# Reading a minibinder's interface with Prp

The target is Prp, a cysteine protease from Bacillota that processes a ribosomal protein.

Target sequence: MITVSIQRRVRTGITGFSVAGHAGTAPKGRDIVCAGVSALTQAAVLGLEEHLGLVPQVTVREGFLSCRLGEPGKKADAAQAILEAMALGLEAMAEEYPDRIRVEEVLE

Its site is mostly helical, with alanines, glycines and larger hydrophobic residues alongside glutamates such as E49, E50 and E96. The binder is a helical protein of 75 residues.

Starting binder: SSSSSSSSEDRRIERLFEALYEAAEAWAENGGDDAAIFEKILEALLRIAKAFKDNPVGQELIRFIEWLMEEARES

A model of the two together, with the target as the first chain:
């Protein structure tokens, strides 16, 4: 079971996200949900860091990833485009596989 | 602005390439059963990858994603 937490603020949009349970019991190469979550979250962090030059707070441990975006400044719209694209993919997976992945929204 | 590869950005895009390759292997080993969700994952990835369309390694990633979307649709 993968739990995705997406932190949102009304005027800002997505301010961060976390993923827990990524080290499921499914064999490597058999869990498209785990692999998809890994690809989507890595893409989002890549976009924020390399494309936008932002420095989010990223914590990586076994079965856990957390990303908190500070003040994006002039990059706010671009950061939201990246994070919302990530969220769309995660939410689509949660709709199709509610027993494997859950996306929770946290308002701040 | 540099259209030639930045080694740091290129390495990070290549790691995403590896993660996507693992997702494609997961899909193939699952017999292609989850084509609809795989396609949705790929559509989301494509939107993010287009941020790197001016990087040659990013262009390769975009082409790979588009190729996978075609494979998923034809399955």
């Amino acid at each position: 079971m993968i739990t995705v937490s997406i932190q949102r603020r009304v005027r800002t949009g997505i301010t961060g996200f976390s993923v827990a349970g990524h080290a499921g019991t499914a064999p490597k190469g058999r869990d498209i949900v785990c692999a998809g979550v890994s690809a989507l979250t890595q893409a989002a962090v890549l976009g924020l860091e390399e494309h936008l030059g932002l420095v989010p707070q990223v914590t990586v441990r076994e079965g856990f990833l957390s990303c908190r975006l500070g003040e994006p400044g002039k990059k706010a719209d671009a950061a939201q485009a990246i994070l919302e694209a990530m969220a769309l993919g995660l939410e689509a997976m949660a709709e199709e596989y509610p027993d494997r992945i859950r996306v929770e929204e946290v308002l701040e | 602005s540099s259209s030639s590869s930045s080694s740091s950005e290129d390495r990070r895009i290549e790691r995403l390439f590896e993660a996507l390759y693992e997702a494609a292997e997961a899909w193939a080993e699952n017999g292609g059963d989850d084509a609809a969700i795989f396609e949705k994952i790929l559509e989301a990835l494509l939107r993010i990858a287009k941020a790197f369309k001016d990087n040659p390694v990013g262009q390769e990633l975009i082409r790979f994603i588009e190729w996978l979307m075609e494979e998923a649709r034809e399955s």

All structures and outcomes here come from modelling, and none has been checked by experiment. Each mutant is built on the running best, initially the starting binder, and compared with it. Mutated positions always belong to the binder.

## 1. Positions 22, 37 and 45

Q: What do E22->D, I37->N and L45->G do together?

A: They are predicted to be severely damaging, leaving no reliable binding pose. E22 only grazed target A35, but I37 lay against target A92, M93, E96 and Y97, and L45 against A39 and L40. Glycine at 45 is a plausible cause, since it gives up hydrophobic contact and may loosen the helix.

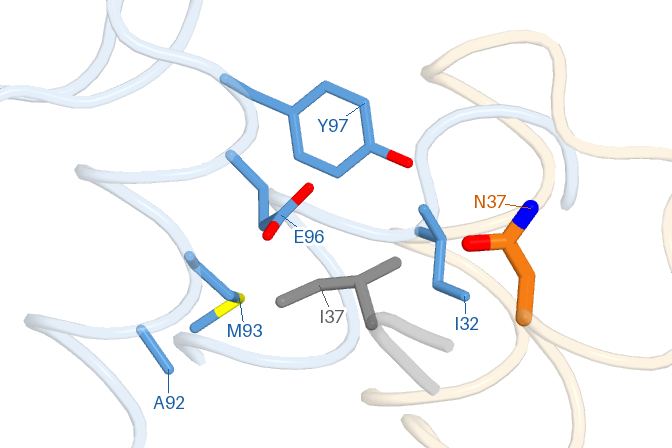
I37->N, overlaid on the earlier pose near target M93 and Y97, with the old side chain gray, the new orange and the target blue. In every panel, a dashed line is a polar contact in that particular model; the description keeps to bonds found in a majority of the models.

## 2. Positions 9 and 45

Q: How does the binder fare with E9->Y and L45->Y?

A: The pair is predicted to be highly damaging, and its placement becomes uncertain. Tyrosine removes E9's charge from beside target E50, but at 45 it may be too bulky for the surface at target A39 and L40.

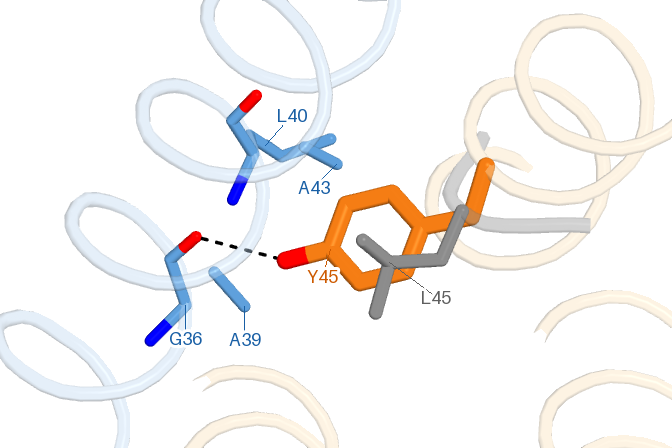
L45->Y beside target A39 and L40.

## 3. Positions 16 and 20

Q: What follows from L16->Y and L20->Y in the first helix?

A: A heavily damaging effect is predicted, with no dependable pose. L16 rested on target A39 and A43, while L20 only brushed A39. Two large rings may not fit where the helices approach closely.

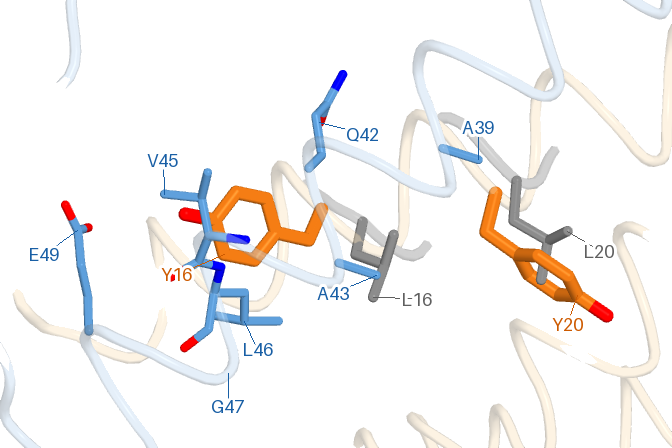
L16->Y and L20->Y, overlaid on the earlier pose near target A39 and A43.

## 4. Positions 34 and 48

Q: What about D34->E with I48->N?

A: This mutant is also predicted to be severely damaging, and cannot be positioned with confidence. D34 touched target I32 and hydrogen-bonded to Y97; I48 covered target A43 and A85. A longer acid could misplace that bond, and asparagine is a poor partner for methyl groups.

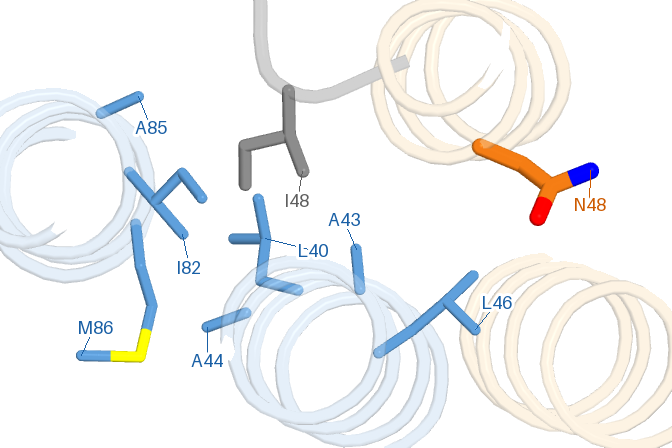
I48->N, overlaid on the earlier pose near target A43 and A85.

## 5. Positions 9, 37 and 55

Q: How do E9->S, I37->G and N55->I compare?

A: They are predicted to be strongly advantageous, and become the running best. Serine replaces a like-charge encounter with a hydrogen bond to target E50. Loop residue 55, previously without a steady partner, now meets target E50 and H51. These gains may outweigh G37's loss of most of isoleucine's contacts and binder R12's lost salt bridge to target E50, though no mutation can be credited alone.

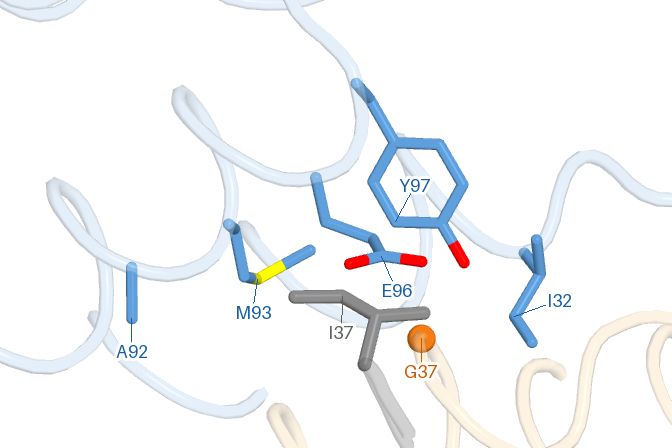
I37->G beside target M93, E96 and Y97.

## 6. Positions 47 and 55

Q: What happens with R47->K and I55->P?

A: The prediction is strongly damaging. Either residue at 47 merely skims target A85. Proline keeps contact with target H51 but loses E50, and may constrain the loop; the contact changes alone seem small for such a drop.

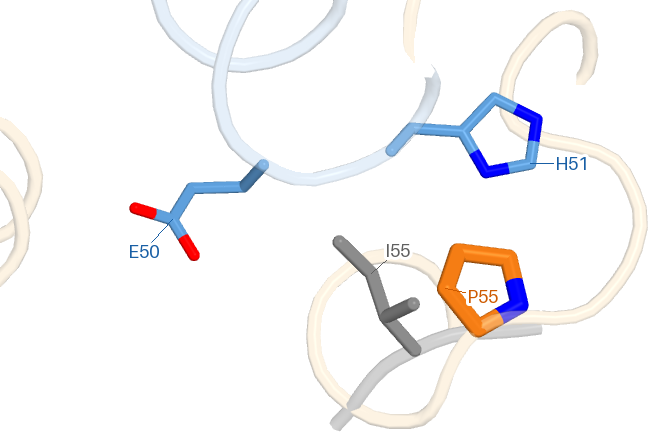
I55->P beside target E50 and H51.

## 7. Positions 16 and 36

Q: Where do L16->N and A36->I lead?

A: They are predicted to be very damaging, with no trustworthy pose. A36 hardly reached target E96, whereas L16 now spanned target A39, Q42 and A43. Burying an amide in leucine's place is the likelier problem.

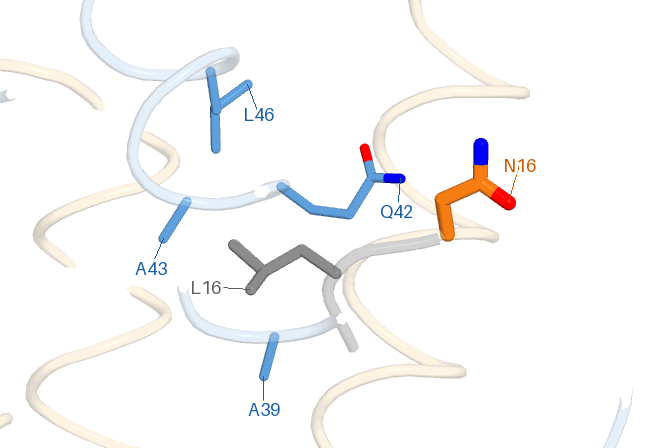
L16->N, overlaid on the earlier pose near target A39, Q42 and A43.

## 8. Positions 40 and 52

Q: What is the effect of K40->H and F52->L?

A: Together they are predicted to be highly damaging. Yet histidine adds a hydrogen bond to target E96, which lysine already touched, and leucine keeps target G47 and H51 while adding I82. The contacts do not explain the decline.

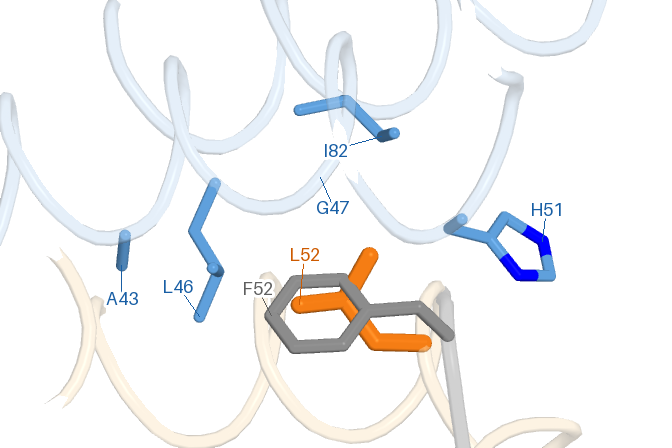
F52->L beside target G47, H51 and I82.

## 9. Positions 29 and 45

Q: What if E29->R accompanies L45->Y?

A: Again the result is predicted to be severely damaging, without a credible pose. E29 lightly touched target G29 and R30, so arginine could repel R30. Still, sharing L45->Y with mutant 2 makes crowding at target A39 and L40 a reasonable suspect.

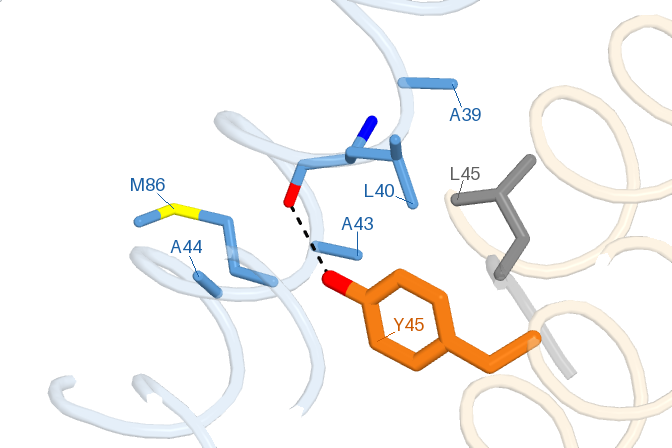
L45->Y beside target A39, L40 and A43.

## 10. Positions 16 and 23

Q: How does the interface respond to L16->F and A23->I?

A: The combination is predicted to be strongly damaging. Phenylalanine keeps target Q42 and A43 but trades A39 for L46, which binder R12 loses. Isoleucine adds target G36 to alanine's A35 contact. The extra bulk may disturb how the first helix sits.

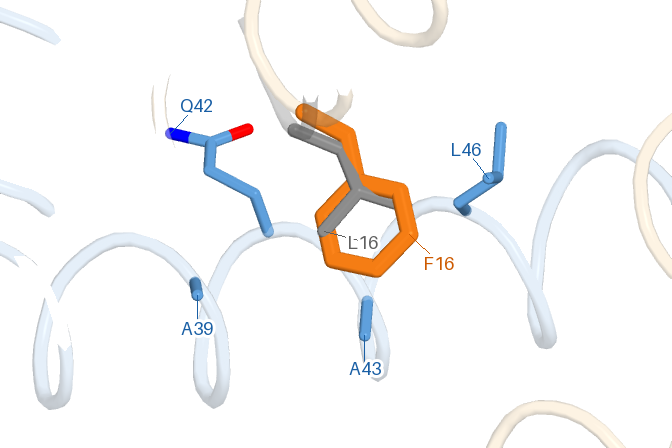
L16->F beside target A39, Q42, A43 and L46.

## 11. Positions 12, 34 and 41

Q: What comes of R12->M, D34->V and I41->Y?

A: A severely damaging outcome is predicted, with the pose unresolved. Methionine cannot reproduce R12's hydrogen bond to target Q42 and salt bridge to E49, nor valine D34's bond to target Y97. Tyrosine may also overfill I41's space among target I32, G36 and M93.

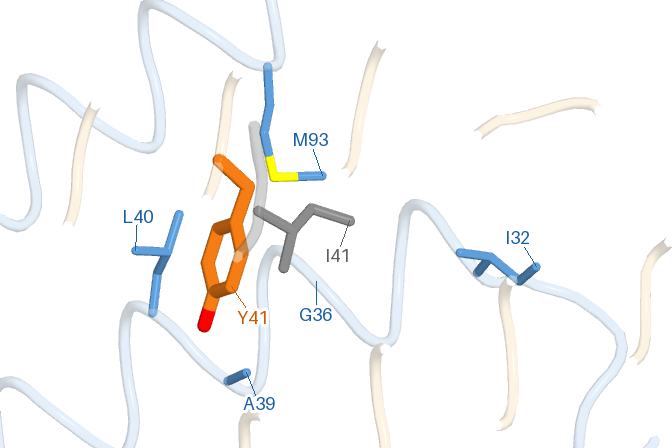
I41->Y beside target I32, G36 and M93.

## 12. Positions 20 and 29

Q: What do the shorter side chains of L20->A and E29->D bring?

A: They are predicted to be damaging, though less drastically. Position 20 still just reaches target A39, while aspartate loses glutamate's faint contact with target G29 and R30. Alanine might also weaken the binder's own packing.

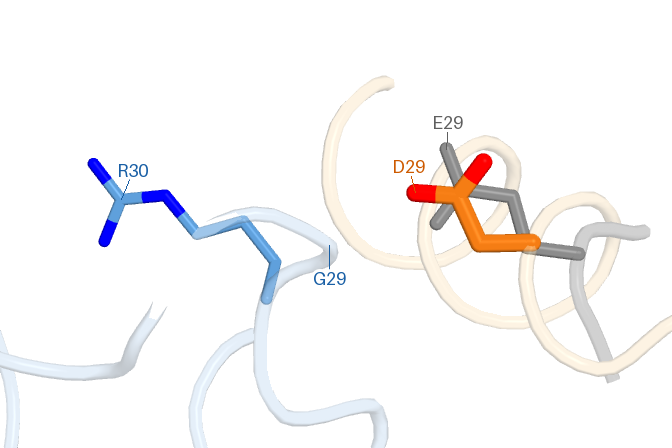
E29->D near target G29 and R30.

## 13. Positions 26, 37 and 51

Q: How do A26->E, G37->L and A51->L turn out?

A: The trio is predicted to be heavily damaging, despite added contacts. Where A26 touched target R30 and I32, glutamate hydrogen-bonds to the backbone of G29 and R30. L37 leans on target M93 and Y97, and L51 reaches target I82. These contacts leave the loss unexplained.

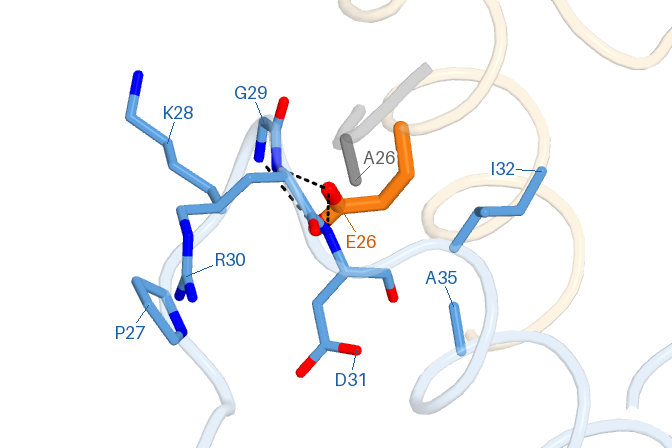
A26->E beside target G29, R30, D31 and I32.

## 14. Positions 23 and 52

Q: What results from A23->V with F52->I?

A: This pair is predicted to be advantageous and becomes the running best. Valine stays on target A35. Isoleucine keeps target H51 and exchanges G47 for I82, while binder E29 gains a salt bridge to target R30. Leucine also reached I82 in mutant 8, so that contact alone is an unlikely explanation.

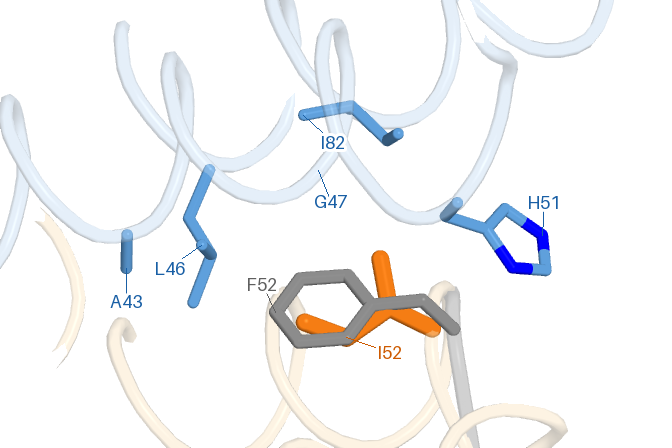
F52->I beside target G47, H51 and I82.

## 15. Position 51

Q: What does A51->L do by itself?

A: It is predicted to be advantageous and is carried forward. The backbone hydrogen bond to target H51 persists, and leucine extends onto target A81 and I82, although binder I52 loses I82. Added hydrophobic burial probably helps, suggesting that mutant 13 suffered from its other mutations.

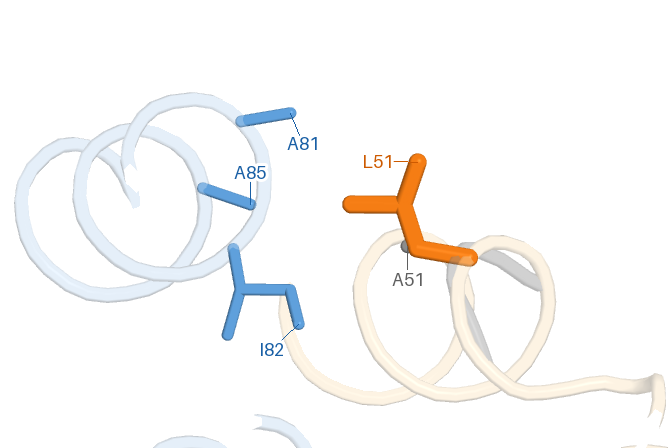
A51->L beside target A81 and I82.

## 16. Positions 33, 36 and 40

Q: What changes with D33->G, A36->R and K40->I?

A: They are predicted to be tolerated, with no real gain, so the running best stays. Position 33 still has no steady partner. R36 takes over K40's salt bridge to target E96, while I40 touches target A92, M93 and E96, perhaps an even exchange.

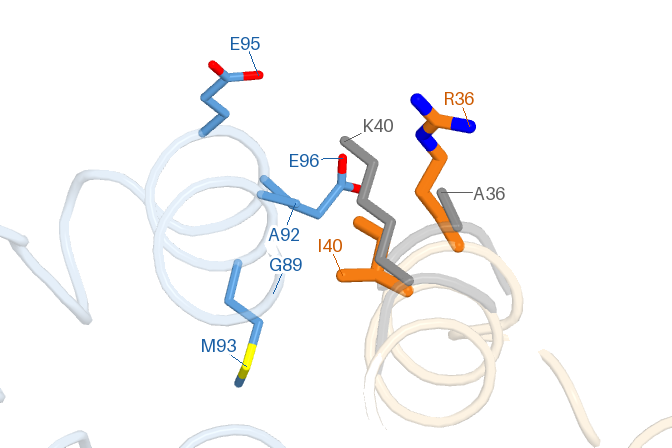
K40->I and A36->R beside target A92, M93 and E96.

## What Prp wants from a binder

The best design is mutant 15, carrying E9->S, A23->V, I37->G, A51->L, F52->I and N55->I. It is predicted to be far better than the start, with a confidently modelled interface.

Final binder: SSSSSSSSSDRRIERLFEALYEVAEAWAENGGDDAAGFEKILEALLRIAKLIKDIPVGQELIRFIEWLMEEARES

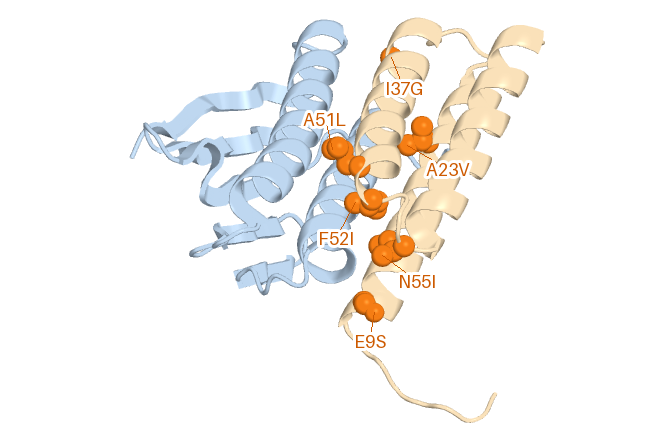
The final complex, with the target pale blue, the binder pale orange and side chains that differ from the start as orange spheres.

The predictions favor medium-sized aliphatic side chains at the centre: binder L16, I41, L45 and I48 against target G36, A39, L40, A43 and A85. They also favor a small hydrophobic residue at 23, leucine at 51 over target A81 and I82, and isoleucines at 52 and 55 beside target H51.

Around the rim, the favored binder pairs S9 with target E50, R12 with Q42 and E49, and D34 with Y97, and keeps a positive charge near E96.

The predictions discourage aromatic rings at binder positions 16, 41 and 45, asparagine at 16 and 48, glycine at 45 and proline at 55. These warnings come from combined mutations; only A51->L is assessed alone.